Shaping a minibinder for an oyster C1q domain-containing protein

A binding site built mostly from beta strands poses a problem of both shape and chemistry. On this target, a C1q domain-containing protein from oysters (Ostreidae), aromatic and aliphatic side chains lie among histidines, serines and charged residues. A binder has to cover the oily patches while compensating any polar groups that it cuts off from water.

The target sequence, which may be one domain of the protein: MKFLVCLSLFSFAVSSPLEQVKGIDNYFPTSFVRAAGNHGHHHVTPTDKFVGFSAGLTKMLKTNDTDLVVYDRVFLNMGNGYDSSTGVFTCPNAGTYAFLVHGVSTATSQLNLDIYRNNNYTVSVFAHVNNGYASGHQSIILQLDQQDVVYVQGRGANSMYGANHEVYSTFSGFLVAPTALPASNPNQGVIG

The starting design, a 63-residue minibinder with two helices joined by a loop: MTKSEKLVLELFELMAEKDAVSIEISKKEEMTKEDKKEMHKVFDKILEVMKKLYEAYEEEAKQ

Predicted structure:
Amino acid sequence: MKFLVCLSLFSFAVSSPLEQVKGIDNYFPTSFVRAAGNHGHHHVTPTDKFVGFSAGLTKMLKTNDTDLVVYDRVFLNMGNGYDSSTGVFTCPNAGTYAFLVHGVSTATSQLNLDIYRNNNYTVSVFAHVNNGYASGHQSIILQLDQQDVVYVQGRGANSMYGANHEVYSTFSGFLVAPTALPASNPNQGVIG
Amino acid sequence: MTKSEKLVLELFELMAEKDAVSIEISKKEEMTKEDKKEMHKVFDKILEVMKKLYEAYEEEAKQ
């Protein structure tokens, strides 16, 4: 009975997140940029936009030691929090976020990845098979402040499968409920 | 429930569905063509719902 992370998924409060949104690949040919402002400005404001990203591997990737997993294909980047040059999500709006990591190892390898929030370990993705490709997953709900980072770090040697039309290793995240607990108001937010 | 709240619930259901596909793959020595197809199908649904959620957030912000 220990799914602390998974069991907190049902509380929602919705208010407006923000960021400029881009979706550029074959799944989402149109990006939405919400211009906010009563003065005819067509730019995204922090408080009015959904935040969500999805990225995946299109190439074989090897990690060692504590290499970050850099997901090179960006399917969605609403709020522009995910940086495909570093593999790091930077939180544009404070709130409660869900993160999903799926991975597929190359044959006879194992999958051993860690999800980090800032410099702190949270949970791992682990999968091992005796023969074939190991497939593993993990989800976590995190309460983030603006500028908090979330990323996937390899633990030791990993060999992850990826190809242009065979994307199976993915990293996604989305805003579940905007609003972090404010320092001066302790009853803000999560349904008890 | 609001439209965005319903869509967030749908995302959680799809997260569980994607996890279930991964578990089924883990029971096998190799990923089949059907496993690969199912993984992509679930992932595409997640992306579609995230786009709808963006639209719902915009719509609800005007109210």
């Amino acid at each position: 009975m220990k799914f602390l992370v998974c069991l907190s998924l049902f509380s929602f409060a919705v208010s407006s997140p923000l960021e400029q949104v881009k979706g550029i690949d074959n799944y989402f040919p149109t990006s939405f940029v919400r211009a906010a402002g009563n003065h005819g400005h067509h730019h995204v404001t922090p408080t009015d936009k959904f935040v969500g990203f999805s990225a995946g591997l299109t190439k074989m990737l090897k990690t060692n030691d504590t290499d970050l997993v850099v997901y090179d294909r960006v399917f969605l980047n609403m709020g522009n929090g995910y940086d495909s040059s570093t593999g790091v999500f930077t939180c544009p709006n404070a709130g409660t976020y869900a993160f999903l990591v799926h991975g597929v190892s190359t044959a006879t390898s194992q999958l051993n990845l860690d999800i980090y929030r800032n410099n702190n370990y949270t949970v791992s993705v682990f999968a091992h098979v005796n023969n074939g490709y190991a497939s593993g997953h993990q989800s976590i709900i995190l309460q983030l402040d603006q500028q908090d980072v979330v990323y996937v770090q390899g633990r030791g040697a990993n060999s992850m499968y990826g190809a242009n039309h065979e994307v199976y290793s993915t990293f996604s995240g989305f805003l579940v409920a905007p609003t972090a607990l404010p320092a001066s108001n302790p009853n803000q937010g999560v349904i008890g | 429930m609001t439209k965005s709240e319903k869509l967030v619930l749908e995302l959680f259901e799809l997260m569980a569905e994607k996890d279930a596909v991964s578990i089924e793959i883990s029971k096998k020595e190799e990923m089949t063509k059907e496993d690969k197809k199912e993984m992509h199908k679930v992932f595409d649904k997640i992306l579609e719902v995230m786009k709808k959620l963006y639209e719902a957030y915009e719509e609800e912000a005007k109210q």

All structures and changes in binding described here are computed, not measured. Each trial edits the best design so far, called the reference, and is compared with it. Edited positions always belong to the binder.

(1) F to Y at position 43, in helix 2, is predicted to weaken binding greatly. The phenylalanine rests against target S54, F75 and T170. Tyrosine keeps the F75 and T170 contacts and hydrogen bonds to S54, but the binder shifts, and its I25, S26 and M31 lose contacts with target S135 or V104. Accommodating the hydroxyl may cost more elsewhere than the new bond repays.

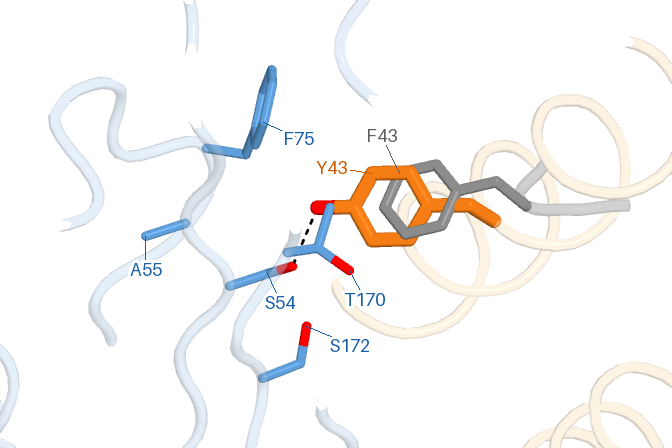
F to Y at position 43, with the old side chain in gray, the new one in orange and target residues including S54, F75 and T170 in blue. In every panel, a dashed line is a polar contact in that particular model; some don't hold up in repeat predictions, and the text doesn't count them.

(2) V to T at position 8, in helix 1, improves predicted binding. Valine only grazes target F174 and V176, whereas the similarly sized but more polar threonine settles against V176. As the pose adjusts, binder M50 trades target G52 and F53 for F174, binder Y57 reaches target K49, and binder S26 loses a hydrogen bond. The gain may come from this reseating as much as from the threonine itself. The T8 design becomes the reference.

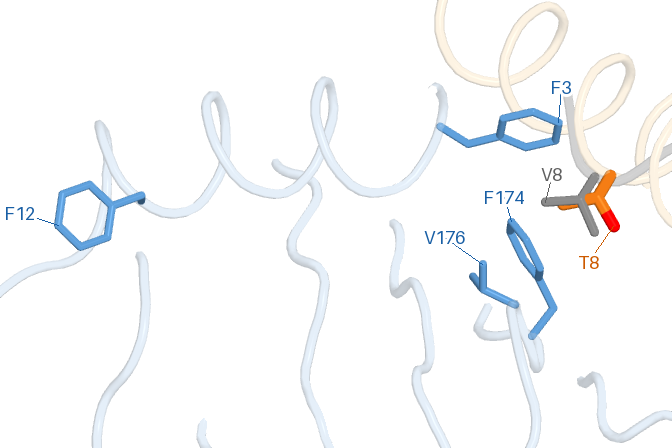
V to T at position 8, with target F174 and V176.

(3) Y to K at position 57, in helix 2, is disfavored by the calculation. Tyrosine lies against target K49, F50 and L175, while lysine, in a shifted pose, retains only F50. A thin, flexible chain probably cannot cover the surface that the ring does.

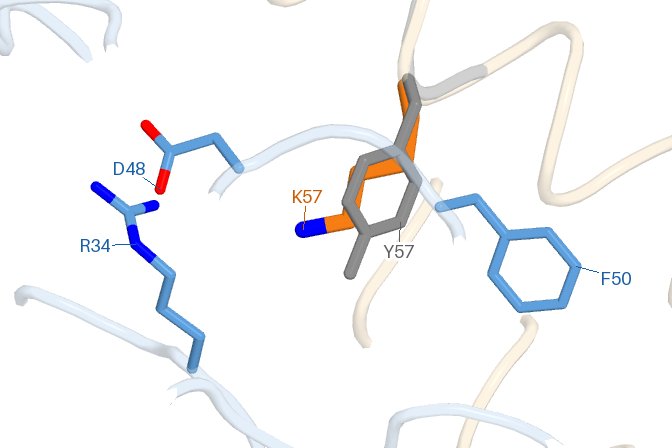
Y to K at position 57, with target D48 and F50 and the old binder overlaid on the new pose.

(4) Y to I at position 54, in helix 2, sharply reduces predicted binding. Isoleucine keeps the contacts with target F50 and M78 and adds L76. However, the binder moves, separating its L47 from target L76 and its F12 from target A98, although its D19 gains a hydrogen bond to target S139. A flat ring may seat this helix better than a branched side chain does.

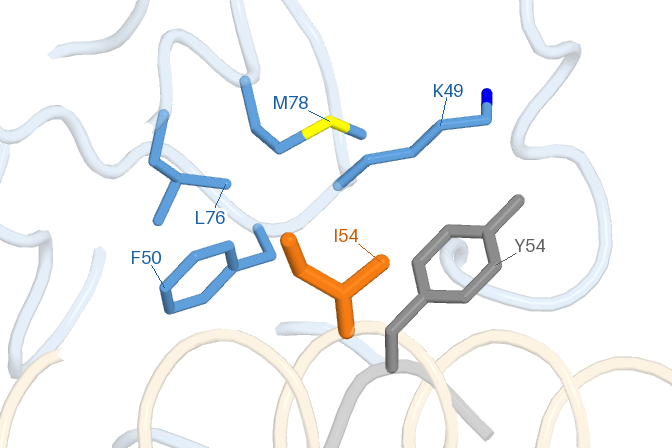
Y to I at position 54, with target F50, L76 and M78.

(5) E to S at position 29, in the loop, leaves predicted binding essentially unchanged. Glutamate leans on target N131, and the shorter serine only brushes N131, G132 and Y133. That packing seems to contribute little, and the reference keeps E29.

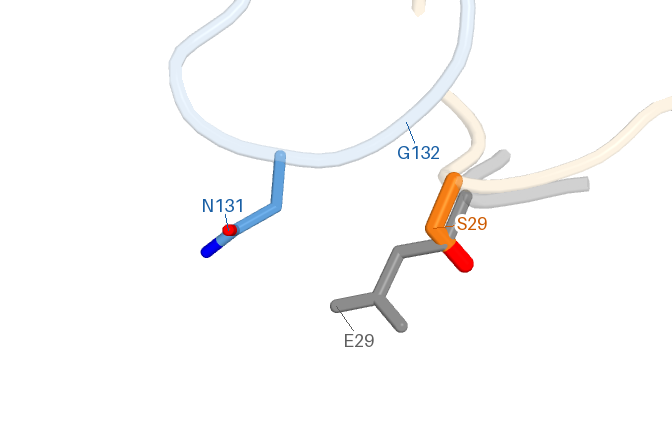
E to S at position 29, with target N131 and G132.

(6) F to I at position 43 is predicted to destabilize the complex severely. The variant cannot be placed reliably on the target, so there are no new contacts to compare with those of phenylalanine on target S54, F75 and T170. Together with trial 1, this suggests that the spot suits a plain aromatic ring, and that hydrophobicity alone is insufficient.

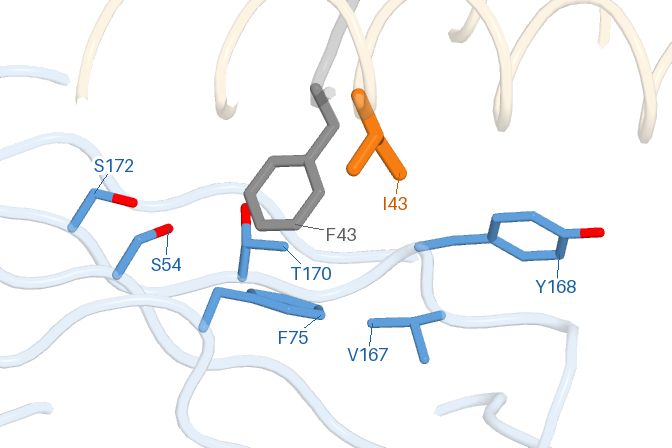
F to I at position 43, with target S54, F75 and T170.

(7) K to L at position 18, in helix 1, is strongly disfavored by the calculation. Lysine hydrogen bonds to target H102 and T170 and lies along H102. Leucine cannot form these bonds and meets target H137 instead. In the altered pose, binder D19 switches its hydrogen bond from H102 to H137, and binder F12 leaves target A98. Leucine apparently removes polar interactions without supplying enough packing in return.

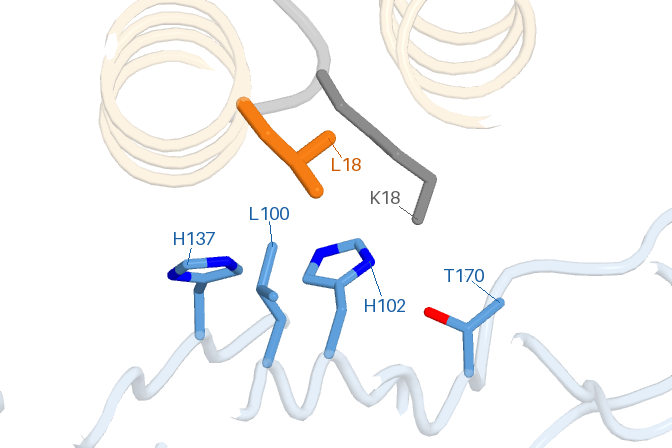
K to L at position 18, with target H102, H137 and T170.

(8) With Y to D at position 57, predicted binding is greatly reduced. Aspartate still touches target K49 and F50, and even hydrogen bonds to the F50 backbone, but it loses L175. The binder also shifts, breaking the salt bridge from its E58 to target K49 and the hydrogen bond from its D19 to target H102. Both charged replacements give up L175, which points to the reach and nonpolar face of tyrosine as its useful features.

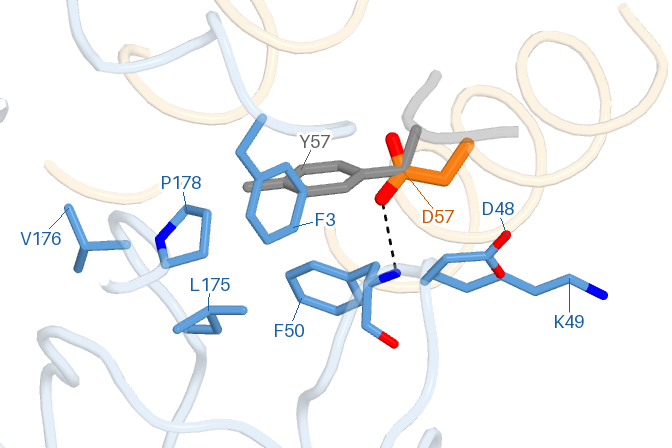
Y to D at position 57, with target K49, F50 and L175.

(9) F to L at position 12, in helix 1, is predicted to strengthen binding. Leucine gives up target A98 but stays on F174 and V176. The binder resettles so that its M15 and D19 engage target S139 and its M39 meets target Y168, while hydrogen bonds from its K18 to target T170 and its D19 to target H102 disappear. The smaller hydrophobic residue may let its neighbors fit more closely. L12 joins T8 in the reference.

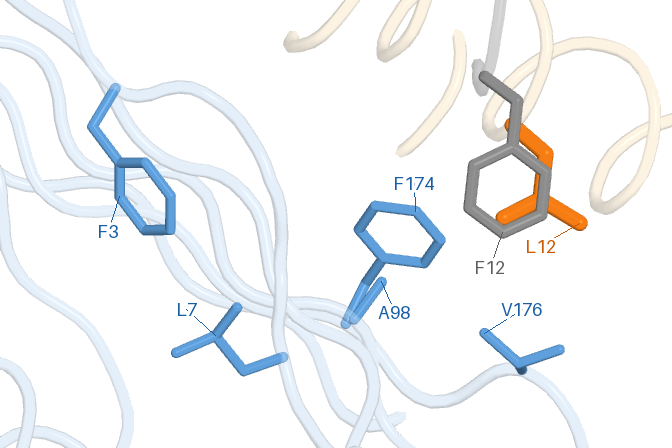
F to L at position 12, with target A98, F174 and V176.

(10) L to F at position 53, in helix 2, brings a large reduction in predicted binding. Leucine sits against target F50, and the variant yields no trustworthy pose. Crowding by the larger ring is plausible, but there are no contacts to confirm it.

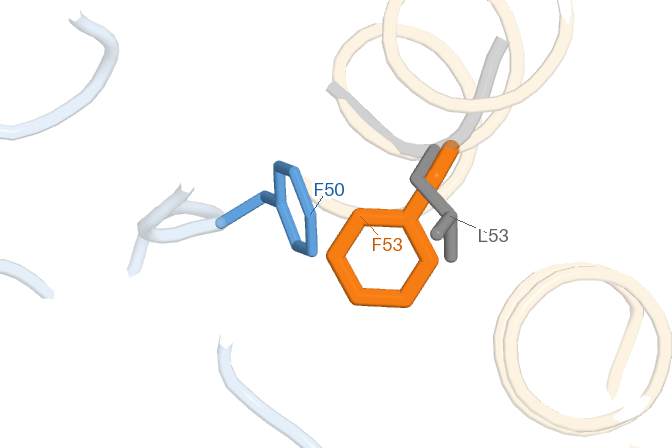
L to F at position 53, with target F50 and the variant overlaid on the earlier design's pose.

(11) K to W at position 18 and M to W at position 39, one in each helix, are together predicted to stabilize the complex. In the current reference, K18 only skims target L100, H102 and T170, whereas W18 lies against L100, V101, H102 and H137. W39 keeps the methionine's contacts with target H102 and Y168 and adds T170. Nearby, binder H40 gains a hydrogen bond to the backbone of target V167. The broad indole rings probably fill space around H102 that leucine at 18 could not, though neither edit can be credited alone. Both enter the reference.

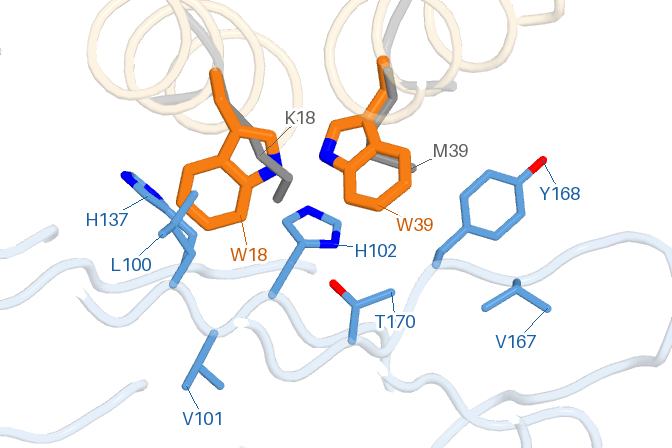
K to W at position 18 and M to W at position 39, with target L100, H102, H137 and Y168 and the old binder overlaid on the new pose.

(12) A to M at position 16, in helix 1, makes no clear difference to predicted binding. Alanine touches target V14, and the longer methionine reaches target I24 instead. This looks like an even exchange of nonpolar contacts, and A16 stays.

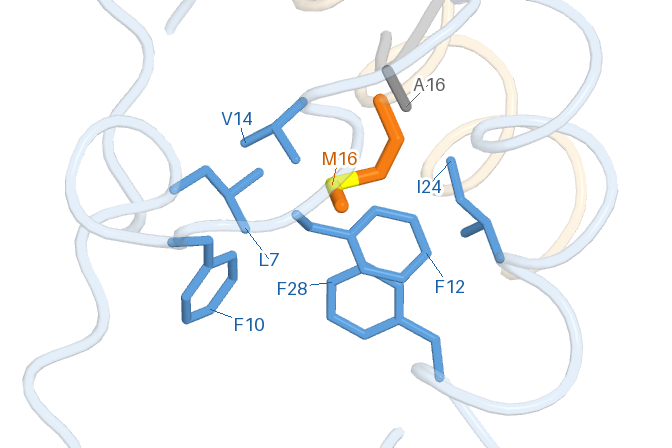
A to M at position 16, with target V14 and I24.

(13) L to W at position 53 is predicted to weaken binding. Tryptophan still meets target F50, but the pose changes, and binder Y57 leaves target L175 while gaining a hydrogen bond to the backbone of target D48. Both aromatics tried here fare worse than leucine. Since the larger does less harm, shape probably matters more than size alone.

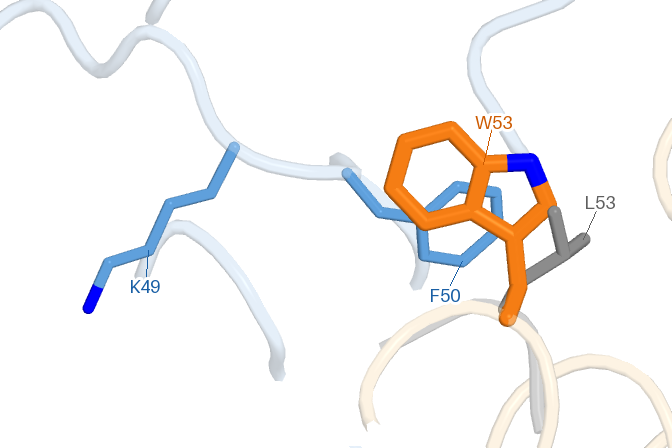
L to W at position 53, with target K49 and F50 and the old binder overlaid on the new pose.

(14) M to L at position 15, in helix 1, combined with Y to W at position 54 leaves predicted binding about the same. Methionine spans target F10, A98, L100, S139 and F174, of which leucine keeps only L100. W54 preserves the contacts with target F50 and M78 and adds K49. A loss and a gain may cancel, or both edits may be neutral. Neither is carried forward.

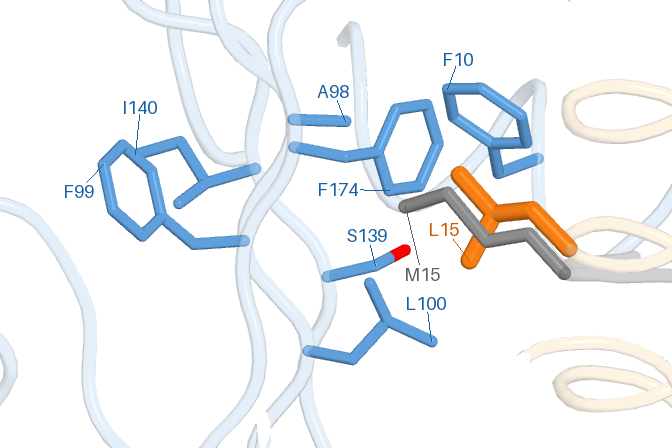
M to L at position 15, with target F10, A98, L100, S139 and F174.

(15) I to W at position 23, in helix 1, is neither favored nor disfavored by the calculation. Both side chains rest on target H137, and binder D19 now bonds to that histidine through its backbone instead of its side chain. The extra bulk finds no new partner, and I23 is retained.

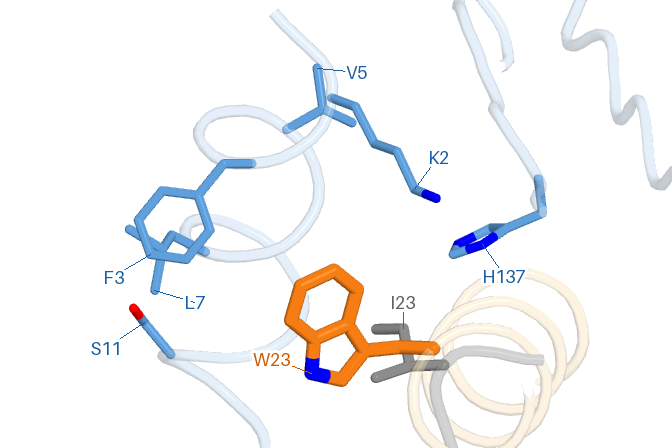
I to W at position 23, with target F3, L7 and H137.

(16) After E to K at position 58, in helix 2, predicted binding is effectively unchanged. The glutamate forms a salt bridge with target K49 in the starting design but hardly reaches it in this reference, and lysine has only a glancing contact with target D48. Such a marginal position probably tolerates either charge. E58 remains.

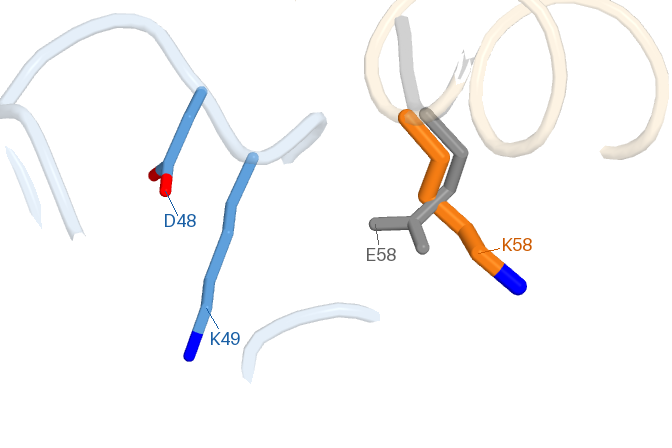
E to K at position 58, with target D48 and K49.

(17) S to Q at position 22, in helix 1, has no appreciable effect on predicted binding. Serine touches target H137, while glutamine also reaches H102 and G136 and hydrogen bonds to the backbone of G103 and G136. The binder shifts, its D19 and W39 bonding to H102 as its W18 loses target V101 and H137 and its M15 loses target S139. The new bonds seem to be offset by lost packing, and the reference keeps S22.

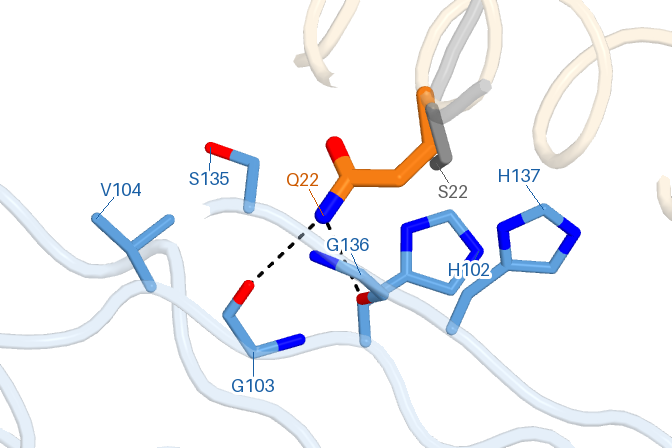
S to Q at position 22, with target H102, G103, G136 and H137.

(18) K to Y at position 36, in helix 2, is predicted neither to strengthen nor to weaken binding. Tyrosine stays against target Y168 but gives up the lysine's salt bridge to target E166, and binder E29 and W39 also lose contacts. The contacts do not explain why these losses cost so little. The edit is not kept.

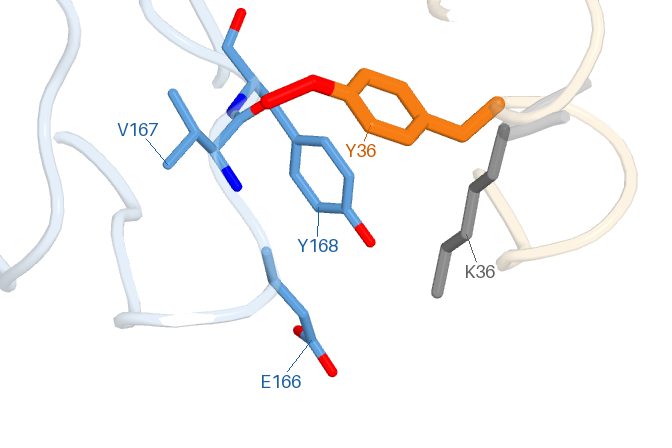
K to Y at position 36, with target E166, V167 and Y168.

The best design overall comes from trial 11 and carries T8, L12, W18 and W39. Its interface is modelled with confidence, and its predicted binding is greatly improved over the start.

Its sequence: MTKSEKLTLELLELMAEWDAVSIEISKKEEMTKEDKKEWHKVFDKILEVMKKLYEAYEEEAKQ

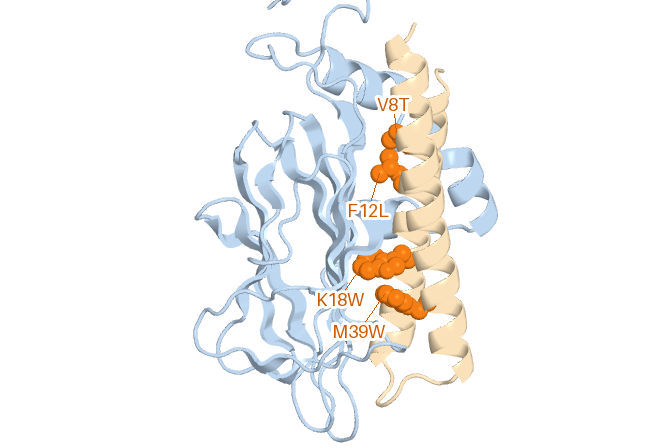
The whole final complex, with the target in pale blue, the binder in pale orange and the side chains that differ from the start as orange spheres.

Against this target, the predictions favor a largely hydrophobic face with side chains matched in shape to each spot. On helix 1, they prefer threonine at 8 and leucine at 12 beside target V176, with binder L11 and M15 covering target F174. Around target H102, they favor tryptophans at 18 and 39 as a pair, next to the hydrogen bonds from binder D19 to target H137 and S139. On helix 2, they favor phenylalanine at 43 against target F75 and T170, and leucine at 53, an aromatic ring at 54 and tyrosine at 57 around target F50.

The edits to avoid, by the same predictions, are tyrosine or isoleucine at 43, phenylalanine or tryptophan at 53, isoleucine at 54, a charged residue at 57 and leucine alone at 18. Positions 16, 22, 23, 29, 36 and 58 tolerate the replacements tried without benefiting from them. An added hydrogen bond is no assurance of better predicted binding here, especially when packing is lost elsewhere.